The target is a DUF7330 domain-containing protein from Calocera, possibly a single domain of it.

Target sequence: MPISVSAESHNGSVTVLLPPKFTGPLKIEHKNGSVTLYPSLKARTRTLDESSTVRRCWVGEWPGDVEWEGDECFAGSHNGSVRIGFWEGEPVEQQSVGFFKRLFG

Starting nanobody binder, numbered sequentially along the chain: QVQLVESGGGLVQPGGSLRLSCAASGSVSSIDLMGWYRQAPGEQRESVASMLSSGIADYADSVKGRFTISRDNAKNTVALQMNSLKPEDTAVYYCHAAILSRGVLVKYWGQGTQVTVSS

This is the structural model for those sequences.
Amino acid sequence: MPISVSAESHNGSVTVLLPPKFTGPLKIEHKNGSVTLYPSLKARTRTLDESSTVRRCWVGEWPGDVEWEGDECFAGSHNGSVRIGFWEGEPVEQQSVGFFKRLFG
Amino acid sequence: QVQLVESGGGLVQPGGSLRLSCAASGSVSSIDLMGWYRQAPGEQRESVASMLSSGIADYADSVKGRFTISRDNAKNTVALQMNSLKPEDTAVYYCHAAILSRGVLVKYWGQGTQVTVSS
């Protein structure tokens, strides 16, 4: 089933960790904070359009000229940082993902 | 939108106590994990304590026996009771909430509250 993610904060930072198979549009809204794409996600992401407050990206393999019915992600913060990556394949400082899986699983 | 608002920070003498509180508000139905991170000047952010909605808690070794985390799932609040405070506990403390849904992990952070333990 397709994933639809909407993660927003006003004054705080937001981190979104996507499954490695995620494919689809990524819309990032930011105003007074930074945007960081973690290395593995960044390597599979292309920027389609960018303004001072919005970055529209595509993650994964482009499907061509078909209507998209797959995954989608929206992430944003007004005053905080926005960080997006995969929950696997990112740098070691992503230890909280492993911790969370251990506690949840 | 989800907002995390911390309170309860301040200045305290070594050996003293503080209680941090955090409330999550906005468009959130349930939060799988709530907890606390801290960051001292010049250091990396580290996990202090966390609690699953089931009540299972985890603590950093440096705070075990001194800090106690608790949650109220109905109110989406988390608290950290900090006893026997040491100068090494001086840091900005951040409320943290995590939601795992359909293989996506979303983490929210508060703006932080300063805790200073001054000898």
């Amino acid at each position: 089933m397709p994933i639809s993610v909407s993660a927003e904060s006003h004054n705080g930072s937001v981190t979104v960790l996507l499954p490695p198979k995620f494919t689809g549009p990524l819309k990032i809204e930011h105003k007074n904070g930074s945007v960081t794409l973690y290395p593995s996600l960044k390597a599979r992401t292309r920027t389609l359009d960018e303004s001072s407050t919005v970055r529209r990206c595509w993650v994964g393999e482009w499907p061509g000229d078909v209507e998209w019915e797959g995954d989608e992600c929206f992430a944003g913060s007004h005053n905080g940082s926005v960080r997006i990556g995969f929950w696997e394949g990112e740098p070691v400082e992503q230890q909280s993902v492993g911790f969370f899986k251990r506690l949840f699983g | 939108q989800v907002q995390l608002v911390e309170s309860g920070g301040g200045l305290v003498q070594p050996g003293g106590s503080l209680r941090l509180s955090c409330a999550a508000s906005g468009s959130v139905s349930s939060i799988d994990l709530m907890g606390w991170y801290r960051q001292a000047p010049g250091e990396q952010r580290e996990s202090v304590a966390s609690m699953l909605s089931s009540g299972i808690a985890d603590y950093a070794d440096s705070v075990k026996g001194r800090f106690t985390i608790s949650r109220d799932n109905a109110k989406n609040t988390v608290a950290l009771q900090m006893n026997s405070l040491k100068p090494e506990d001086t840091a900005v403390y951040y409320c943290h909430a995590a939601i795992l849904s359909r293989g996506v992990l979303v983490k929210y952070w508060g703006q932080g509250t300063q805790v200073t333990v001054s000898s």

All structures and effects on binding described here are computed, not measured.

Q: How does the starting binder respond to Val104Met in CDR3?

A: Predicted affinity is much lower. The binder's Val104 rests against Ile3, Val5 and Leu18 on the target's strands, whereas the methionine design cannot be placed reliably. Both side chains are hydrophobic, which suggests that this patch prefers valine's compact shape to a long, flexible chain.

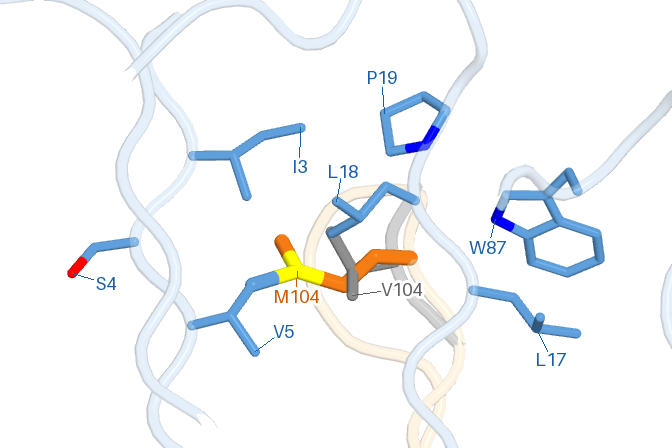
Val104Met near target Ile3, Val5 and Leu18, with the old side chain gray, the new one orange and target residues blue. Dashes in these pictures mark polar contacts in a single prediction; the text counts only contacts that most of the models share.

Q: What happens when the binder receives Leu33Ile in CDR1 and Tyr108Ile in CDR3?

A: The design is far less likely to bind, by the model. Leu33 originally touches target Phe100, and Tyr108 lies against target Val14. With the isoleucines, no dependable complex emerges. Altered branching or the missing aromatic ring could be responsible, but the two effects cannot be separated.

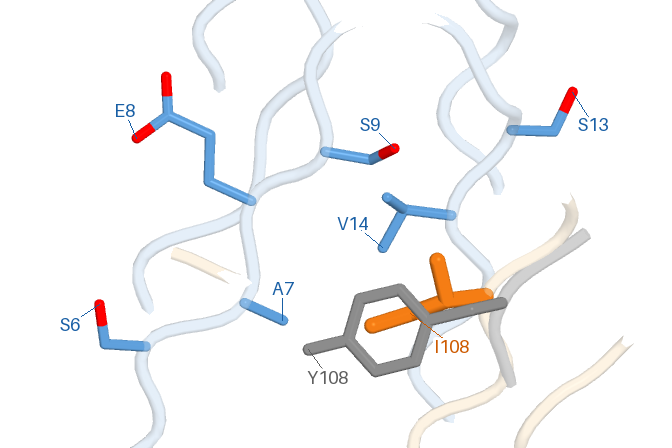
Tyr108Ile beside target Ala7, Ser9 and Val14.

Q: How does the binder fare with Leu52Val in CDR2 and Gly103Leu in CDR3?

A: The pair is predicted to impair binding severely. The binder's Leu52 contacts Leu103 in the target's helix, while its Gly103 only grazes target Leu17, Leu18, Pro19 and Trp87. The new design has no trustworthy pose. Valine may fall short of the helix, or leucine may disturb the loop.

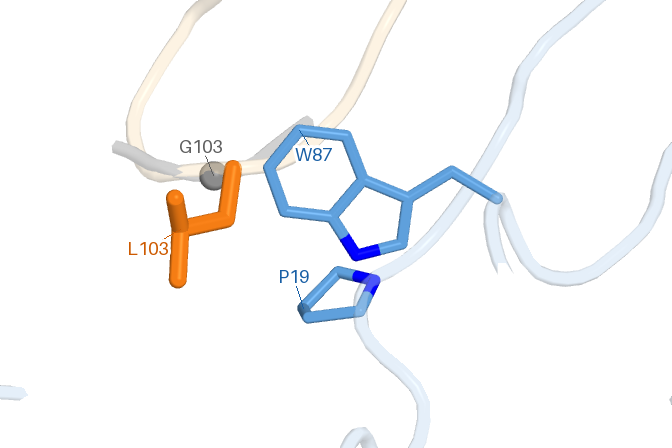
Gly103Leu, laid onto the earlier pose, near target Pro19 and Trp87.

Q: What does Gly103Phe do on its own in the binder?

A: It makes a poorer predicted binder. Where glycine hardly meets the target, phenylalanine packs against target Ile3, Val5 and Pro19 and forms a backbone hydrogen bond with Leu17. However, the nanobody now sits differently. The ring appears to compete for the patch that Val104 uses in the running best, so its new contacts are not simple additions.

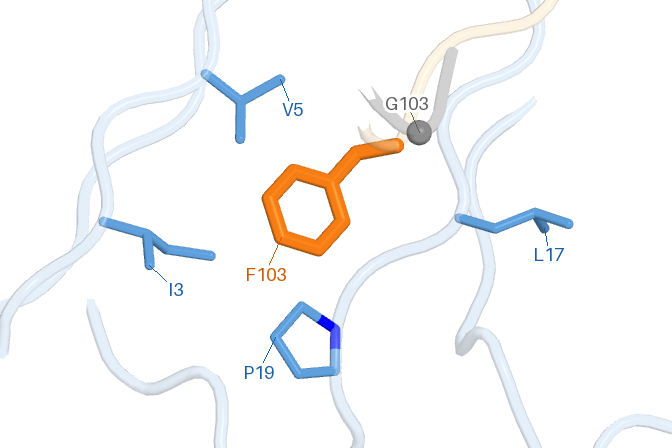
Gly103Phe near target Ile3, Val5, Leu17 and Pro19, with the old binder laid onto the new pose.

Q: What is the effect of Val104Leu in the binder's CDR3?

A: Binding is predicted to diminish sharply. Valine's fit against target Ile3, Val5 and Leu18 gives way to an uncertain placement of the whole binder. Leucine is just one carbon larger, but it branches farther from the backbone. As with methionine, shape seems to matter beyond hydrophobicity.

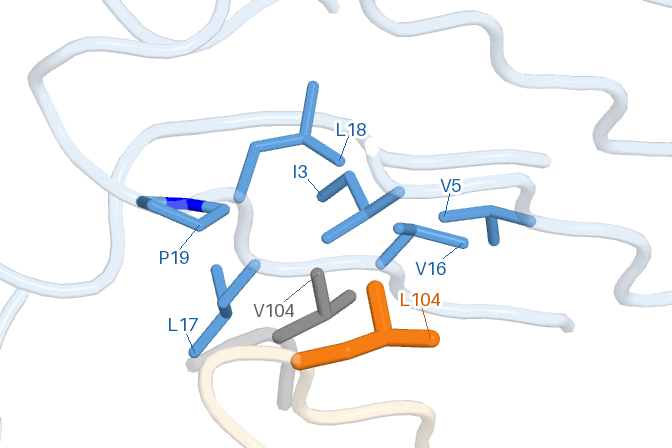
Val104Leu among target Ile3, Val5, Val16 and Leu18.

Q: How does the binder's Gly103Arg design compare with the running best?

A: Predicted affinity is about the same. In place of glycine's glancing contacts, arginine makes a hydrogen bond from its backbone to target Trp87, while binder Gln1 loses touch with target His10. The position can evidently hold a large, flexible, polar side chain, though with no clear benefit. The starting design remains the running best.

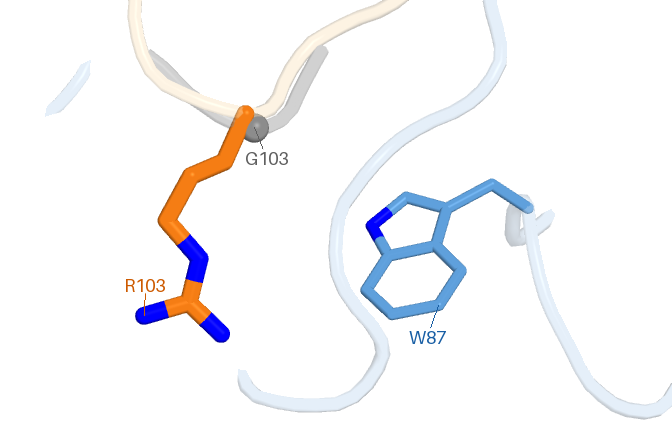
Gly103Arg beside target Trp87.

Q: What follows from Asp58Tyr in the binder's CDR2?

A: By the model, this design is much less likely to bind. Asp58 lies against Phe99 of the target's helix, and with tyrosine there is no reliable pose. An aromatic neighbor might seem to suit phenylalanine, but the ring may be too bulky here. The contacts do not settle the cause.

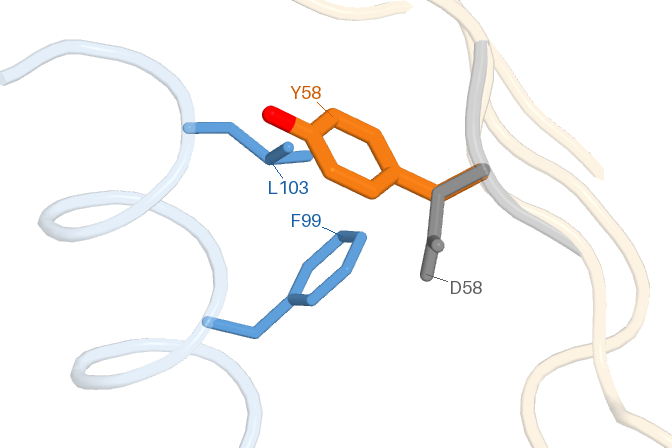
Asp58Tyr, laid onto the earlier pose, near target Phe99 and Leu103.

Q: What if the binder's CDR3 takes Gly103Leu together with Tyr108Pro?

A: The result is a far poorer predicted binder. Gly103's light contacts and Tyr108's packing on target Val14 belong to an arrangement that is no longer predicted with confidence. Proline lacks a backbone NH and could distort the stretch where binder Lys107 and Trp109 pair with target Thr15 and Ser13. The leucine may also contribute.

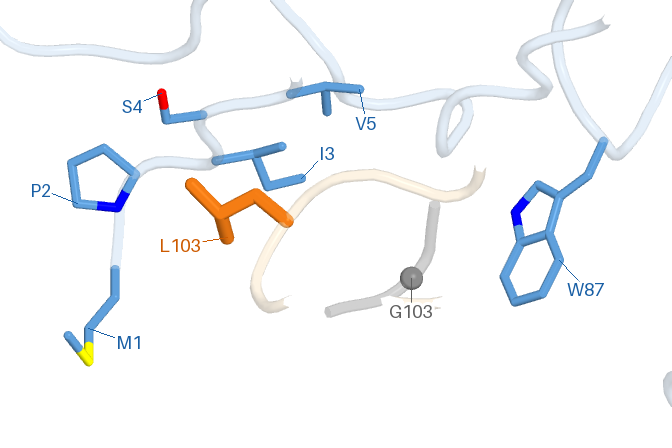
Gly103Leu, laid onto the earlier pose, near target Ile3, Val5 and Trp87.

Q: How does Leu100Ala in the binder's CDR3 affect the prediction?

A: It is predicted to improve binding. Leucine touches target Trp87, Phe100 and Phe104, and alanine keeps only Phe104. Binder Gln1 also parts from target His10, and binder Asp58 from target Phe99. Lost contacts do not explain a gain, but a smaller side chain may let the target's helix settle more comfortably against CDR3. Leu100Ala is carried forward in the running best.

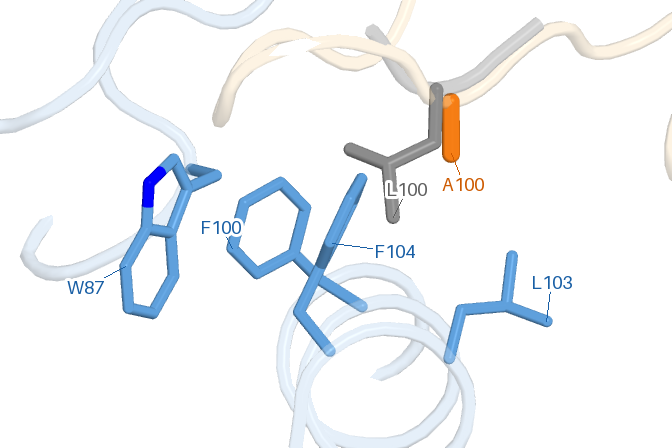
Leu100Ala near target Trp87, Phe100, Leu103 and Phe104.

Q: With Ala100 in place, what does Leu105Val do in the binder's CDR3?

A: Predicted affinity is higher. Both residues pack against target Leu17 and Phe99 and pair with the backbone of Leu17, but valine trades target Phe100 for Arg102 and Leu103. Valine favors extended strands, which may suit this backbone pairing.

Elsewhere, binder Leu33 moves from target Phe99 to Phe104, and binder Tyr37 gains a hydrogen bond to the backbone of target Gly105. There are apparent costs: binder Lys107 loses its packing on target Thr15 and its salt bridge with Glu93, and binder Arg45 approaches the like-charged target Arg83. Leu105Val joins the running best.

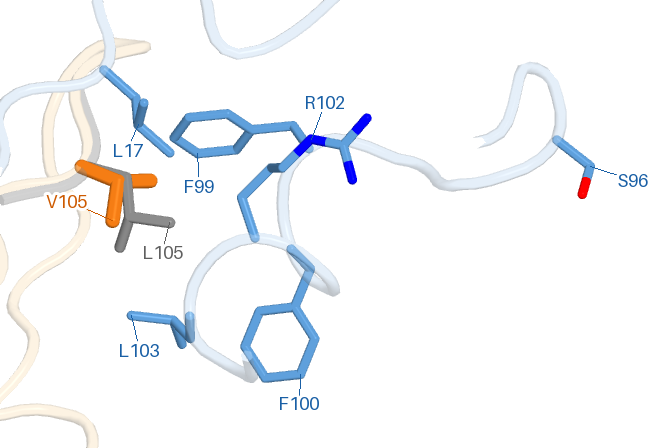
Leu105Val among target Leu17, Phe99, Phe100, Arg102 and Leu103.

Q: What happens when Ala100Leu restores the binder's original residue alongside Val105?

A: Predicted affinity is far lower. In the running best, Ala100 now touches target Phe99 and Leu103, whereas leucine reaches Phe104 instead. Binder Asp32 and Ala98 lose target Leu103, and binder Val105 loses target Phe99. This supports the inference that bulk at position 100 keeps the helix from its preferred seat.

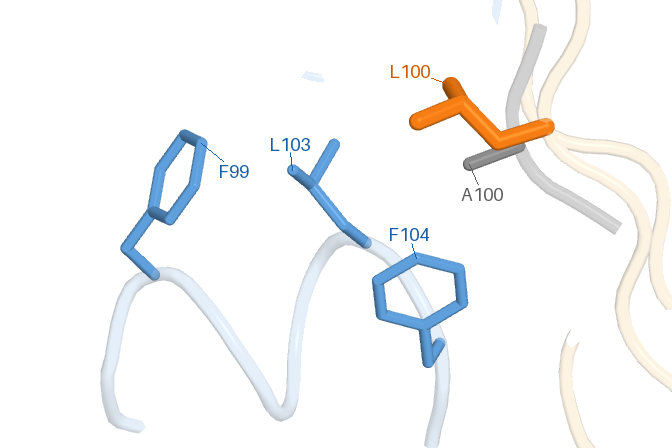
Ala100Leu near target Phe99, Leu103 and Phe104.

Q: How do Arg102Ile and Gly103Leu act together in the binder's CDR3?

A: They are predicted to diminish binding greatly. In the running best, binder Arg102 forms hydrogen bonds to the backbone of target Met1 and Pro2, and the backbone of binder Gly103 bonds to target Trp87. The new design yields no credible pose. Isoleucine's side chain cannot make arginine's bonds, but neither replacement can be singled out. Gly103Leu fares badly in each pairing, yet is never tested alone.

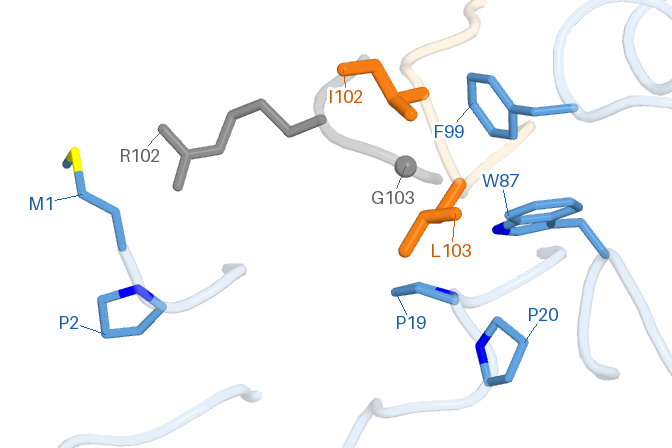
Arg102Ile and Gly103Leu, laid onto the earlier pose, near target Met1, Pro2, Pro19 and Trp87.

Q: What does the binder's Ala100Val design show?

A: It is less likely to bind, by the model. Valine keeps alanine's contact with target Leu103 but not with Phe99. Binder Asp32, Ala98 and Val105 lose the same helix contacts as with leucine, although binder Tyr108 gains target Ser9. The predicted order at position 100 follows size: alanine, then valine, then leucine.

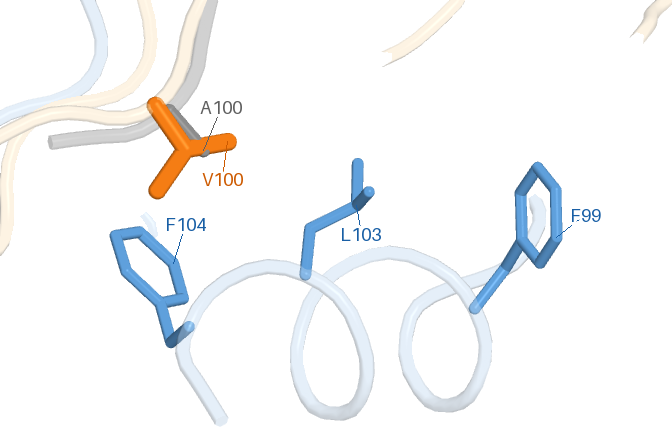
Ala100Val near target Phe99, Leu103 and Phe104.

Q: How does Ala98Val, nearby in the binder's CDR3, turn out?

A: This replacement is predicted to impair binding. Alanine touches target Leu103, while valine touches Phe104, and binder Asp32 makes the same switch. Binder Lys107 regains target Thr15, but binder Leu52 loses target Phe104 and binder Ala100 loses target Phe99. The extra methyl groups seem to nudge the helix into a less favorable position.

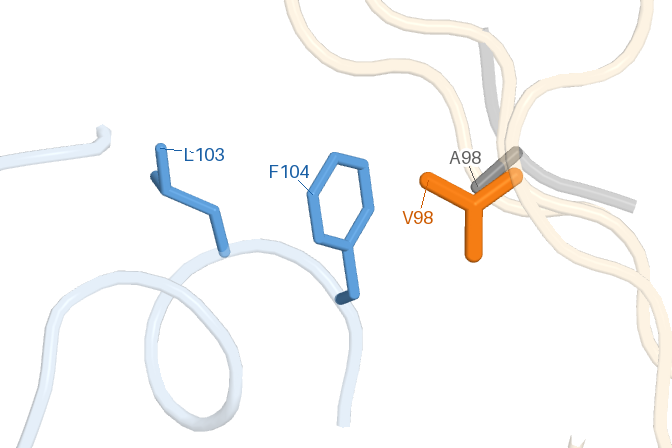
Ala98Val beside target Leu103 and Phe104.

Q: What comes of combining Ala98Met and Val104Phe in the binder?

A: Predicted affinity is lower. Methionine contacts target Phe99 in place of Leu103. Phenylalanine keeps valine's contacts with target Ile3 and Val5 but gives up Leu18 and Pro19. The pose shifts, bringing binder Leu33 and Leu52 onto target Phe99 and breaking binder Tyr37's bond to target Gly105. Added bulk at either position could be the cause.

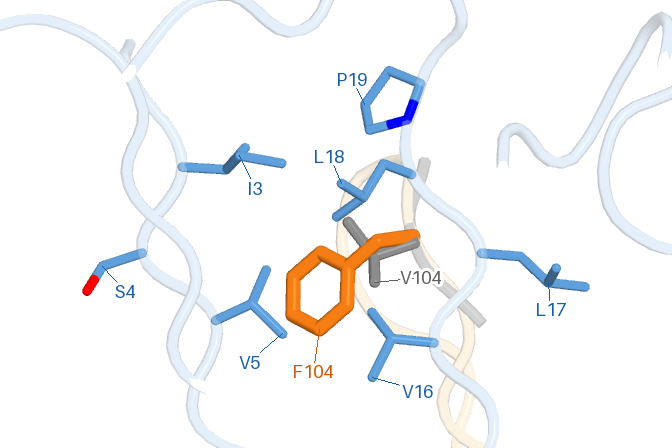
Val104Phe near target Ile3, Val5, Leu18 and Pro19.

Q: How does the binder fare with Leu52His in CDR2 and Lys107Gln in CDR3?

A: The design is a better predicted binder. Leu52 rests on target Phe104, whereas histidine packs against target Leu103 and forms a hydrogen bond to its backbone, which a leucine side chain cannot do. Glutamine retains lysine's backbone pairing with target Thr15 and exchanges bonds to the backbone of target Arg102 and Gly105 for packing on Thr15 and Phe99.

Binder Leu33 moves from target Phe104 to Phe99 and Arg102, and binder Tyr37 now bonds to that arginine. Removing lysine's positive charge may make room for target Arg102, but the credit cannot be divided between the replacements. Both enter the running best.

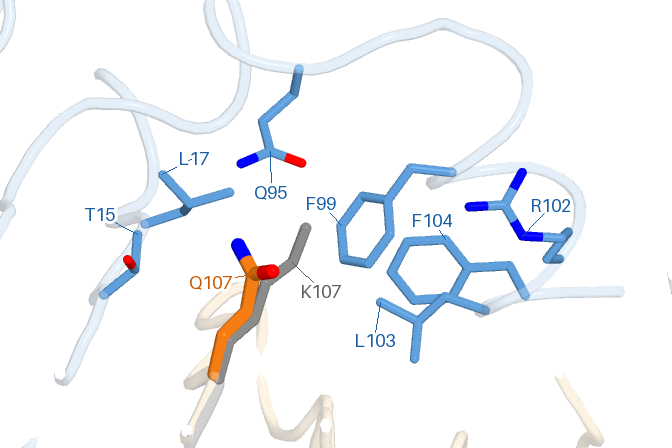
Lys107Gln near target Thr15, Leu17, Phe99 and Arg102.

Q: What does Arg102Gln do in the binder's CDR3?

A: Predicted binding is essentially unchanged. In this running best, the binder's arginine only brushes target Met1, Pro2, Ile3 and Ser4, and glutamine just skims Ile3. The charge appears to matter little at such a peripheral position. The replacement is not carried forward.

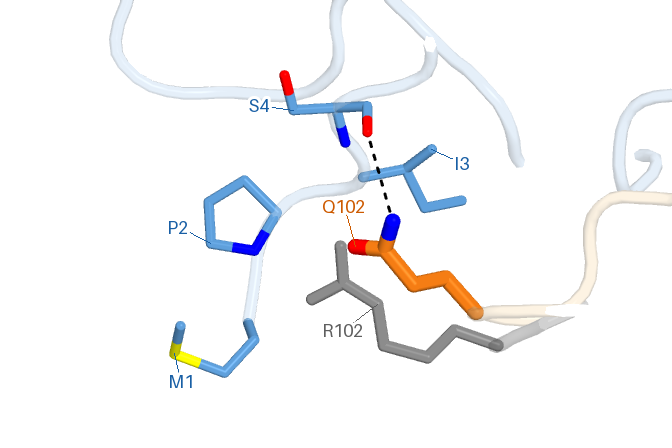
Arg102Gln near target Met1, Pro2, Ile3 and Ser4.

The best design overall carries Leu52His, Leu100Ala, Leu105Val and Lys107Gln. It is a far better predicted binder than the starting nanobody, and its interface is modelled with confidence.

Final binder sequence: QVQLVESGGGLVQPGGSLRLSCAASGSVSSIDLMGWYRQAPGEQRESVASMHSSGIADYADSVKGRFTISRDNAKNTVALQMNSLKPEDTAVYYCHAAIASRGVVVQYWGQGTQVTVSS

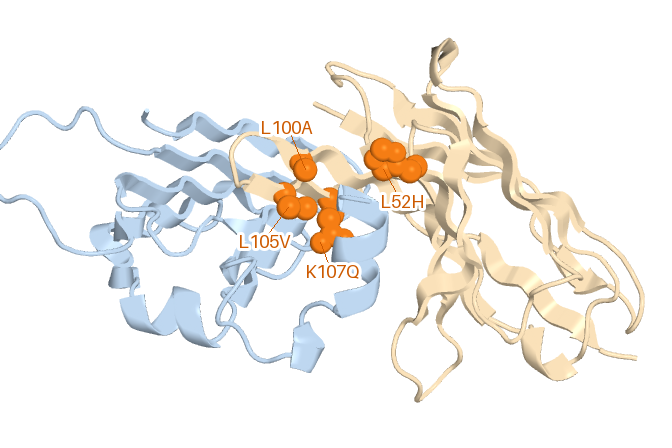
The whole final complex, with the target pale blue, the binder pale orange and side chains that differ from the start as orange spheres.

The predictions favor a binder that pairs with the target's exposed strand while cradling its helix. Binder Val105, Gln107 and Trp109 make backbone hydrogen bonds with target Leu17, Thr15 and Ser13, and binder Val2 pairs with target Glu8. Along this stretch, valine is preferred at binder position 104, against target Ile3, Val5 and Leu18, and at 105, between target Leu17 and the helix. Binder Val106 and Tyr108 cover target Ala7, with the tyrosine also reaching Val14.

Against target Phe99, Leu103 and Phe104, the predictions favor small side chains, with alanine at binder positions 98 and 100 and Leu33 packing alongside. His52 and Gln107, favored as a pair, combine polar groups with packing. Binder Tyr37, Ser47 and Ser50 offer hydrogen bonds to target Arg102, with binder Asp58 beside it.

The model disfavors extra bulk at binder positions 98, 100 and 104, tyrosine at 58 and phenylalanine at 103. Leucine at 103 and replacements of Leu33 or Tyr108 deserve caution, though they are tested only in pairs. Glutamine at binder position 102 and arginine at 103 are each tolerated without predicted gain.